A patch of loops asks a binder to satisfy several kinds of chemistry at once: exposed backbone groups need hydrogen-bond partners, nonpolar side chains need cover, and acidic and basic residues lie close together. The site considered here, on a DUF4280 domain-containing protein from Flavobacteriales, is such a patch.

Target sequence: MPQKITDTAQLSCNQGTTPSNLSVTSQNFSTAEGKYIATEQDKQANTNIKPFGQCKLKPTSGGYLPCIPAPTVWQKTTEKDTINNYKILTEDSFCMCGTGGKIEVADKGHGEKHEIKQ

The starting design is a helical minibinder of 94 residues: HLLSKLKKLLQNLKQLLQQAENNSDDDDTFKDIIKLIKKIIKTAKKVSKKTTKKLKKIKKDLKIIKKTFKKNRKKSVKLIRKIIKIVRIIIRKA

Predicted structure:
């Protein structure tokens, strides 16, 4: 069963050169191991989803242009569990970038087991 | 501003209570509830000075919750429901 993810979860983009850390701002009261649990509202560029270094879909003669995240909606969120009516992000959650990359969870940000009850 | 903050804190408390009822083995949820009740007490004190007796009742129930949530979650849930009722009254009279 996929685990919930928190603030400081490591995200990666399949077209990015480096991972980045998720920042949770959608709520500040529900935690796992003292870190705020992420919701589907944690999708704002640069606030929640930070650049992934350079973007391989934007080549130049000397490399790649910087990542400018354009996240869409989070997918594979929880079916029933919510925080303030927002669905919760899990290790299986992903979000497409408008440029064309796929943003996934590389590390959940905590070591505790928070199984989703279905 | 303060009243709207108190209303939001109460809604968050109701959310955490529902999580506690659904996931009985989650100590983090009860720890979050305890933190939130402390914020509610602090905010409610600022909303109205005529809340002293009600806040004493909330503080008493909070002390019991802190001692019992690992061993008697059912009792803790009942006390959290009592606190929610008291906070609703505070909001209504403000």
């Amino acid at each position: 069963m996929p685990q919930k993810i928190t603030d400081t979860a490591q995200l990666s983009c399949n077209q990015g050169t480096t991972p980045s850390n998720l920042s949770v701002t959608s709520q500040n009261f529900s935690t796992a191991e003292g870190k705020y649990i992420a919701t589907e509202q944690d999708k704002q560029a640069n606030t929640n989803i930070k650049p992934f270094g350079q973007c391989k879909l934007k080549p130049t003669s000397g490399g790649y242009l910087p990542c400018i995240p354009a996240p869409t909606v989070w997918q594979k969120t929880t079916e029933k569990d919510t925080i303030n009516n927002y669905k919760i992000l899990t290790e299986d959650s992903f979000c497409m970038c408008g440029t064309g990359g796929k943003i996934e969870v590389a590390d959940k940000g905590h070591g505790e087991k928070h199984e989703i009850k279905q | 501003h303060l009243l709207s903050k108190l209303k939001k804190l109460l809604q968050n408390l109701k959310q955490l209570l529902q999580q506690a009822e659904n996931n009985s083995d989650d100590d983090d949820t009860f720890k979050d509830i305890i933190k939130l009740i402390k914020k509610i007490i602090k905010t409610a004190k600022k909303v109205s000075k005529k809340t002293t007796k009600k806040l004493k009742k909330i503080k008493k129930d909070l002390k019991i919750i802190k001692k019992t949530f690992k061993k008697n979650r059912k009792k803790s849930v009942k006390l959290i429901r009592k606190i929610i009722k008291i906070v609703r009254i505070i909001i209504r009279k403000a």

All structures and outcomes here are computed rather than measured, with each change judged by how favorable its predicted interface appears.

At the start, N12, Q15 and L16 on the binder's first helix gather around target F29. Binder Q15 also hydrogen bonds to the backbone of target T82 and N84, and binder Q19 to target S30. On the second helix, D28 lies against target A32 and bonds to the backbone of target E33, while D32 engages target S30 and T31. Each mutant is made from, and compared with, the best design so far, called the parent sequence. Replacements always refer to the binder.

D26V/D32K is predicted to destabilize the complex severely. Binder D26, in a loop, has no steady target contact, but D32 hydrogen bonds to both the backbone and the side chain of target T31. Lysine cannot accept hydrogen bonds as a carboxylate does, which may be why the mutant has no reliable placement, although the loop replacement could contribute.

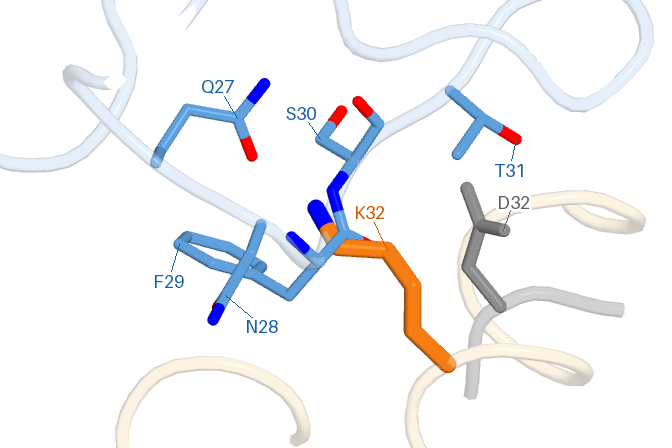
D32K on the parent's pose near target F29, S30 and T31, with the old side chain gray, the new one orange and target residues blue. In every panel, a dashed line is a polar contact in that particular model; the text follows the consensus of the predictions, so the two can differ.

With N12L/Q19N/D61T, predicted affinity falls steeply, and the binding mode becomes uncertain. Leucine removes a polar amide beside target F29, while the shorter asparagine at position 19 may no longer reach target S30. Binder D61, on the third helix, has no steady partner on the target, so the other replacements are likelier causes.

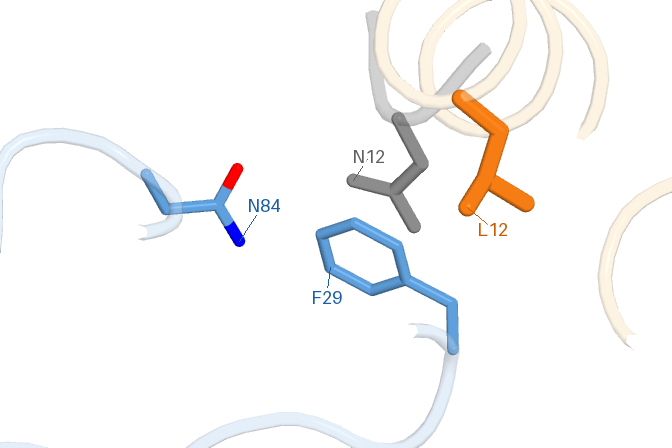
N12L overlaid on the parent's pose beside target F29 and N84.

Q15M/Q19M/D28N also brings a large predicted loss. Methionine is about as long as glutamine but lacks the amide that bonds to target T82 and N84 from position 15, and to target S30 from position 19. D28N removes a charge near the target backbone as well. No dependable complex emerges, plausibly because several polar attachments weaken together.

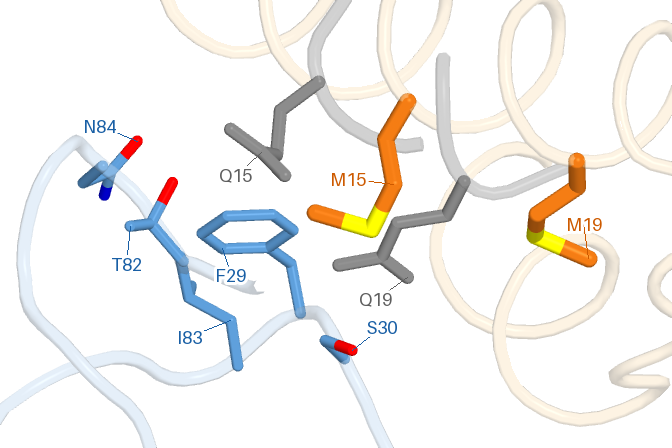
Q15M and Q19M on the parent's pose, with target F29, S30, T82 and N84.

Q19R alone is predicted to stabilize the complex. Arginine keeps the hydrogen bond to target S30, adds a salt bridge to target D81 and rests against target I83. Its long chain and charged tip suit this mixed surface, apparently enough to outweigh the nearby positive charge of target K4. This mutant becomes the parent sequence.

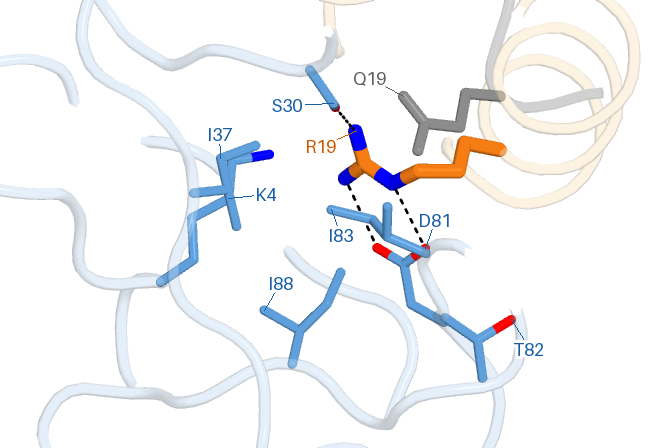
Q19R among target K4, S30, D81 and I83.

Predicted affinity drops sharply for D26Q/D32H, which cannot be placed with confidence. In the current parent, binder D26 forms a salt bridge with target K4, something neutral glutamine cannot do. Histidine, meanwhile, puts a ring where a compact carboxylate bonds to target T31. Either loss could matter.

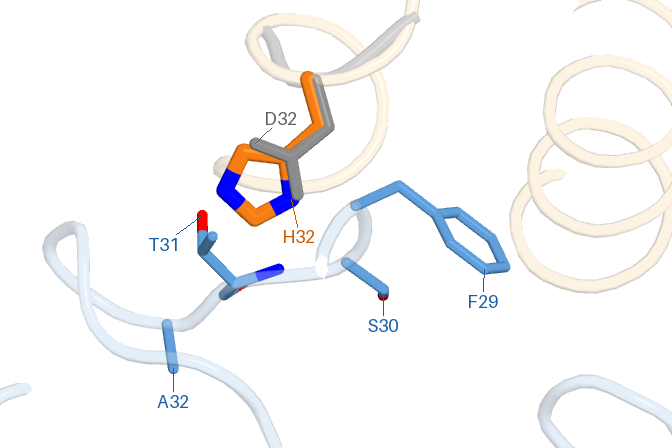
D32H superimposed on the parent's pose near target S30, T31 and A32.

For L9Q/N23Y/N72D, predicted affinity rises. Binder N23, at the end of the first helix, only grazes the target, whereas tyrosine lies against target K80 and D81. Hydrogen bonds also appear from binder S24 to target K4 and D81, and from binder Q15 to the side chain of target N84. The broad ring is the likeliest contributor, since positions 9 and 72 make no steady contact before or after, but this mutant does not isolate it. All three replacements carry forward.

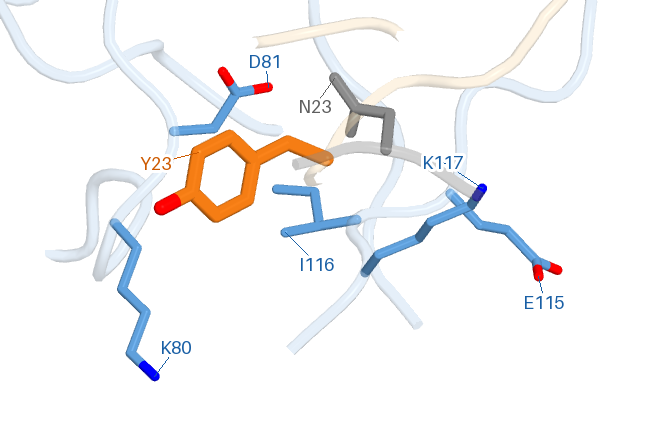
N23Y beside target K80, D81 and K117.

S4L/Q11N is predicted to stabilize the complex further, and both replacements join the parent sequence. Neither first-helix position touches the target consistently in either form, so contacts do not explain the gain. Leucine favors helices more than serine does, which is one possible indirect effect.

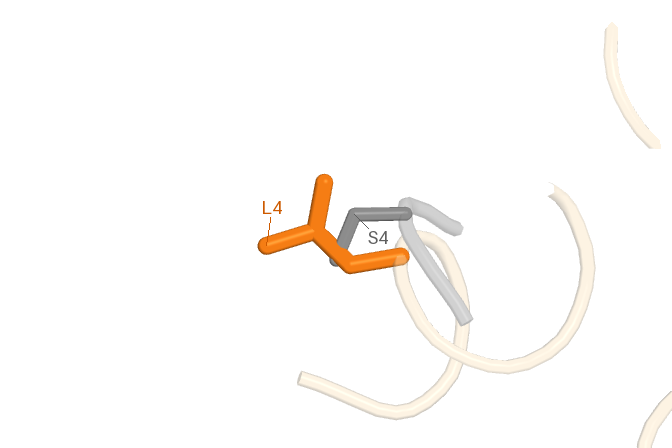
S4L, with no target residue close enough to draw.

N12Y/R19Y/S24R lowers predicted affinity greatly and leaves the binder's position unresolved. Tyrosine at 19 cannot preserve the salt bridge to target D81, and tyrosine at 12 may crowd target F29. In the binder loop, a long cation replaces the small serine that bonds to target K4 and D81, perhaps repelling the lysine.

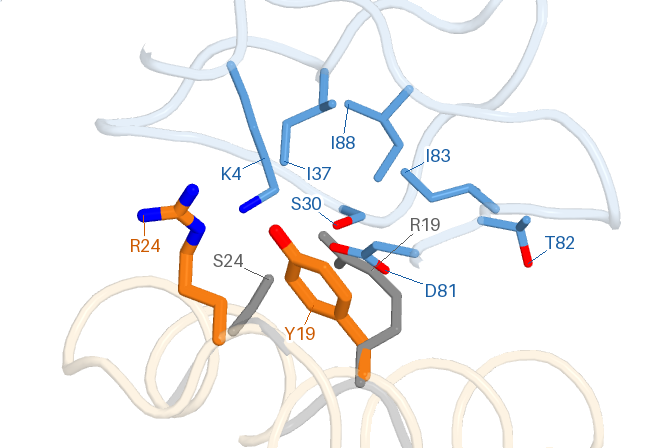
R19Y and S24R on the parent's pose, with target K4, S30, D81 and I83.

N12S/Y23W is predicted to destabilize the complex. Serine still touches target F29, and tryptophan retains contact with target K80 and D81 while also reaching K117. The contacts offer no clear cause, though the smaller serine or larger ring may fit less well. Touching more of the target need not improve a design.

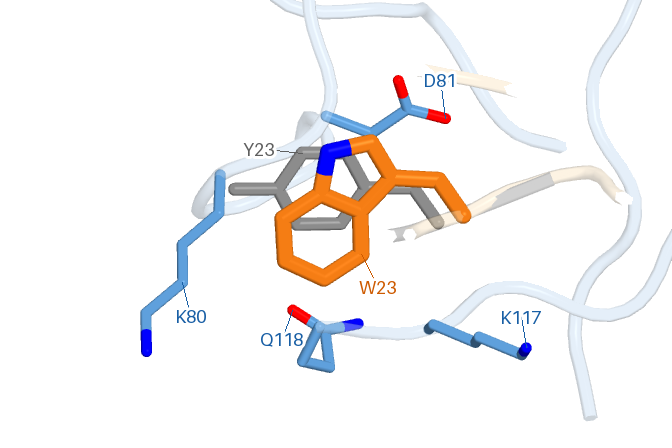
Y23W near target K80, D81, K117 and Q118.

A large fall in predicted affinity follows R19D/Y23W, with no trustworthy binding geometry. Aspartate shortens the side chain at 19 and reverses its charge, so attraction to target D81 could turn into repulsion. The tryptophan may add to the cost.

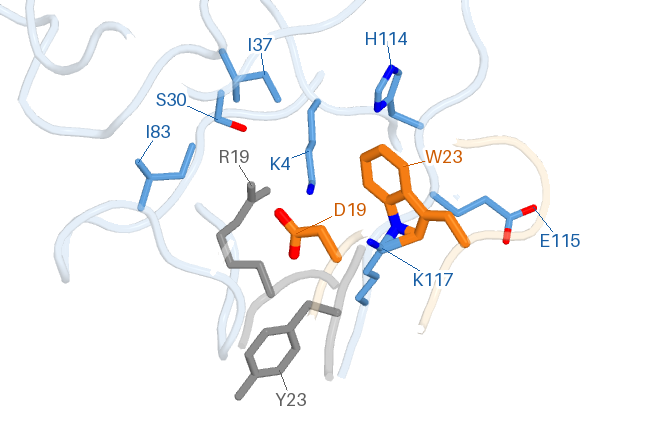
R19D and Y23W with target K4, S30, I83 and K117.

N12D/Q15D/D32E strongly destabilizes the modelled complex, leaving its arrangement in doubt. The new aspartates would put charge against the nonpolar ring of target F29, and the one at 15 may be too short to bond to target N84. Glutamate preserves the charge at 32, but its extra carbon could misalign the bonds to target T31.

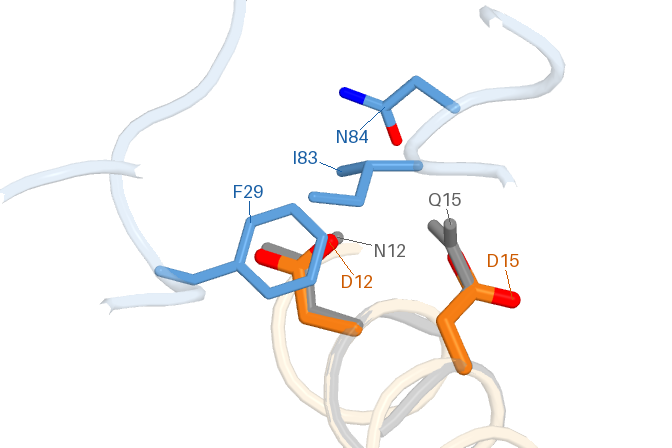
Q15D and N12D laid onto the parent's pose by target F29, I83 and N84.

K85R leaves predicted affinity essentially unchanged. This fourth-helix position keeps its positive charge, and neither side chain has a lasting target contact. The parent retains lysine.

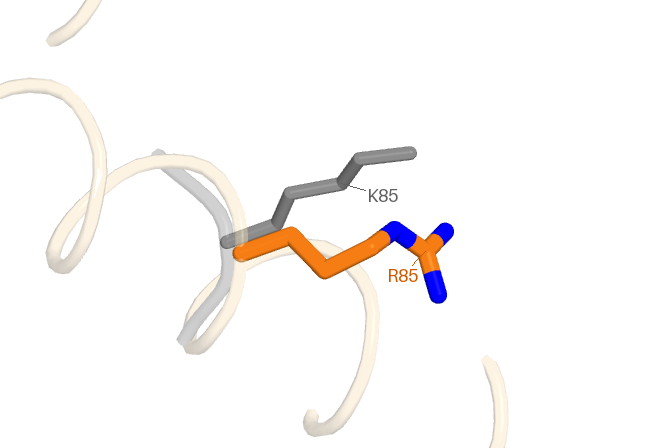
K85R, with no target residue within drawing range.

With Y23F/D28L, predicted affinity falls a long way. Phenylalanine still covers target K80 and D81 and reaches K117. Leucine, however, gives up the aspartate's contact with target A32 and its bond to the E33 backbone, meeting target E112 instead. The binder shifts, and its S24 loses the bond to target K4. Removing the carboxylate is a plausible cause, though the missing tyrosine hydroxyl cannot be excluded.

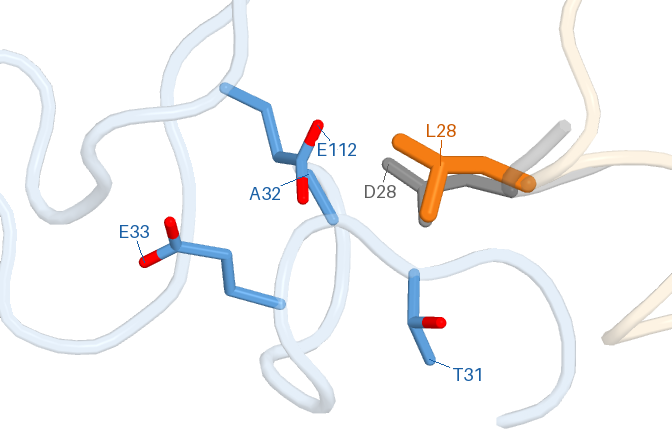
D28L with target T31, A32, E33 and E112.

R19M/Y23F/D32A is predicted to destabilize the complex profoundly. Methionine offers nonpolar surface but cannot reproduce arginine's bonds to target S30 and D81, and alanine has no side-chain acceptor for target T31. With the hydroxyl at 23 gone too, the combined loss of polar groups may explain why no convincing pose is found.

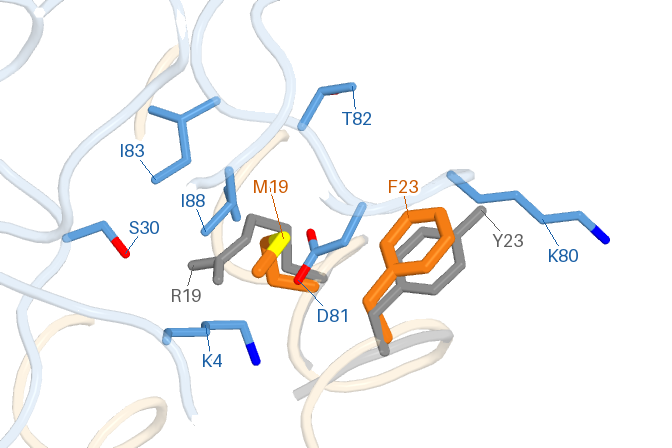
R19M and Y23F on the parent's pose among target S30, K80, D81 and I83.

I34V makes no appreciable difference to predicted affinity. Although it sits on the second helix near binder D32, neither isoleucine nor the smaller valine steadily engages the target. The replacement is not kept.

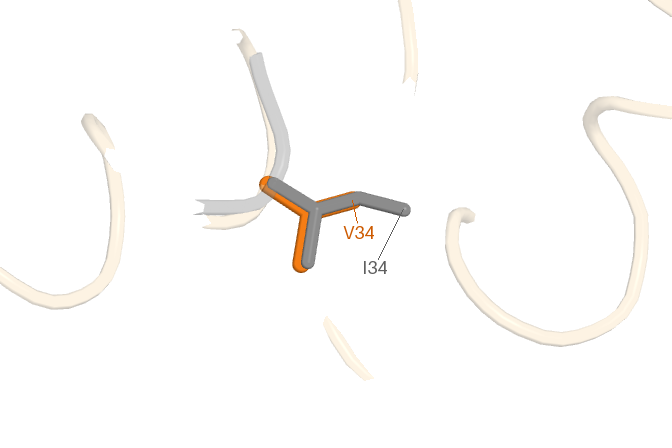
I34V, with no target residue near enough to show.

Y23E/S24W/D32W sends predicted affinity far below the parent's, and the binding mode is unclear. Glutamate brings a negative charge toward target D81 in place of a ring. The tryptophans replace small residues that hydrogen bond to target K4, D81 and T31, and may be too bulky for those spaces.

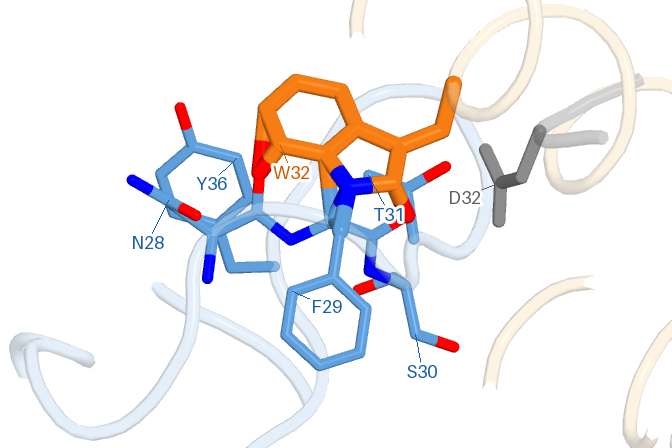
D32W with target F29, S30, T31 and Y36.

For R19Q/Y23D, the prediction is a much less stable complex. Glutamine, the original residue at 19, still bonds to target S30 but lacks arginine's contacts with target D81 and I83. Aspartate at 23 has no steady contact. The binder moves and its S24 releases target K4, suggesting that these neighboring interactions support one another.

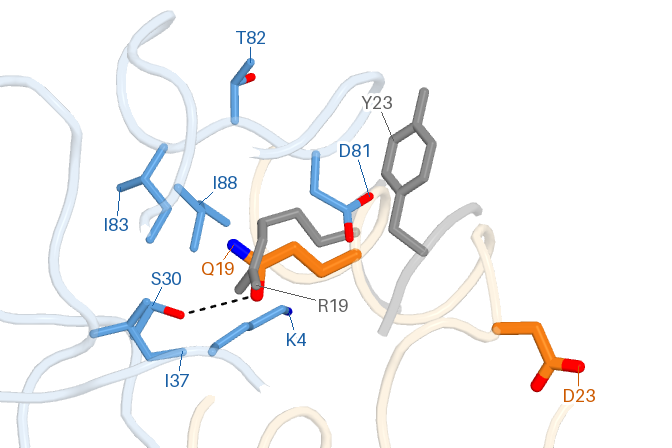
R19Q and Y23D near target K4, S30, D81 and I83.

Predicted affinity holds about level with H1S. The binder's first residue has no persistent target contact as either histidine or serine, and the parent sequence stays as it is.

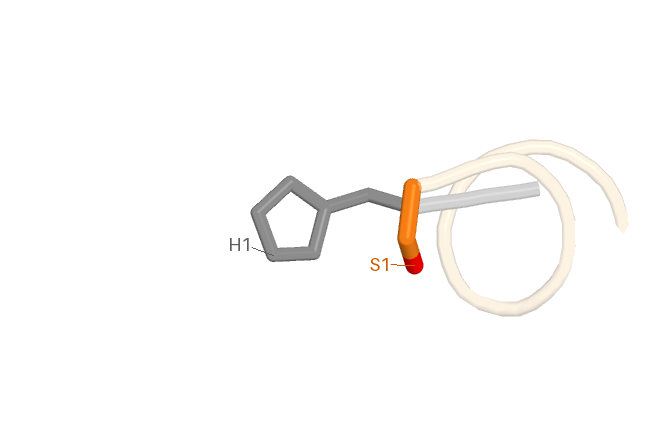
H1S, with no target residue close enough to appear.

Y23Q on its own causes a large fall in predicted affinity. Glutamine does not maintain the ring's contacts with target K80 and D81, and the bond from binder S24 to target K4 disappears. This single replacement shows that position 23 matters in the predictions, probably because a broad, rigid ring both covers the target and helps position the adjoining binder loop.

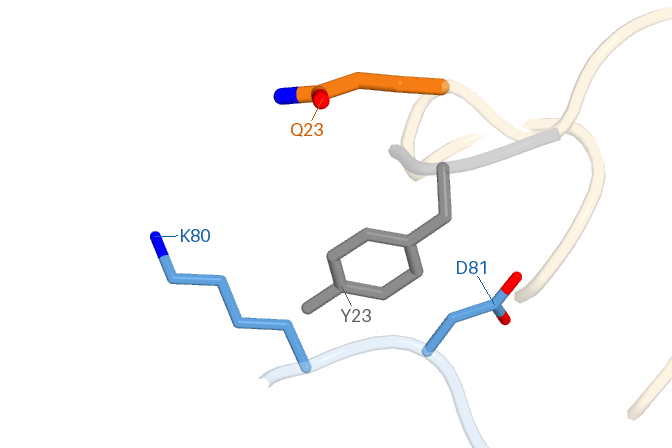
Y23Q beside target K80 and D81.

The best design overall carries S4L/L9Q/Q11N/Q19R/N23Y/N72D. Its interface is modelled with confidence, and its predicted affinity is far above that of the starting design.

Final sequence: HLLLKLKKQLNNLKQLLQRAENYSDDDDTFKDIIKLIKKIIKTAKKVSKKTTKKLKKIKKDLKIIKKTFKKDRKKSVKLIRKIIKIVRIIIRKA

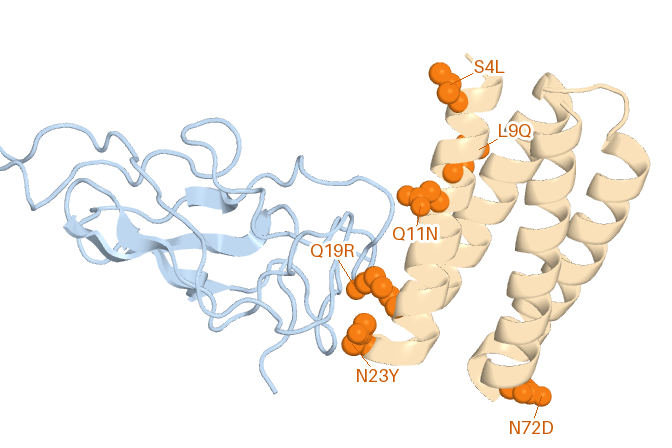
The final complex, with the target pale blue, the binder pale orange and side chains that differ from the start as orange spheres.

Against this target, the predictions favor arginine at binder position 19, long enough to reach target S30, D81 and I83, and an aromatic ring at 23 against target K80 and D81. Single replacements support both choices. Tyrosine is the best-supported ring, since phenylalanine and tryptophan appear only alongside other changes, in mutants that fare worse.

The remaining preferences are less certain, resting on modelled contacts and combined replacements. They point to keeping binder N12, Q15 and L16 as an uncharged surface around target F29, with the Q15 amide bonding to target N84. They also favor a small serine at 24 for target K4 and D81, and aspartates at 28 and 32 for the backbone of target E33 and for target T31, respectively. The predictions argue against acids at 12, 15, 19 or 23, bulky residues at 24 or 32, and trading the interface's hydrogen-bonding side chains for nonpolar ones.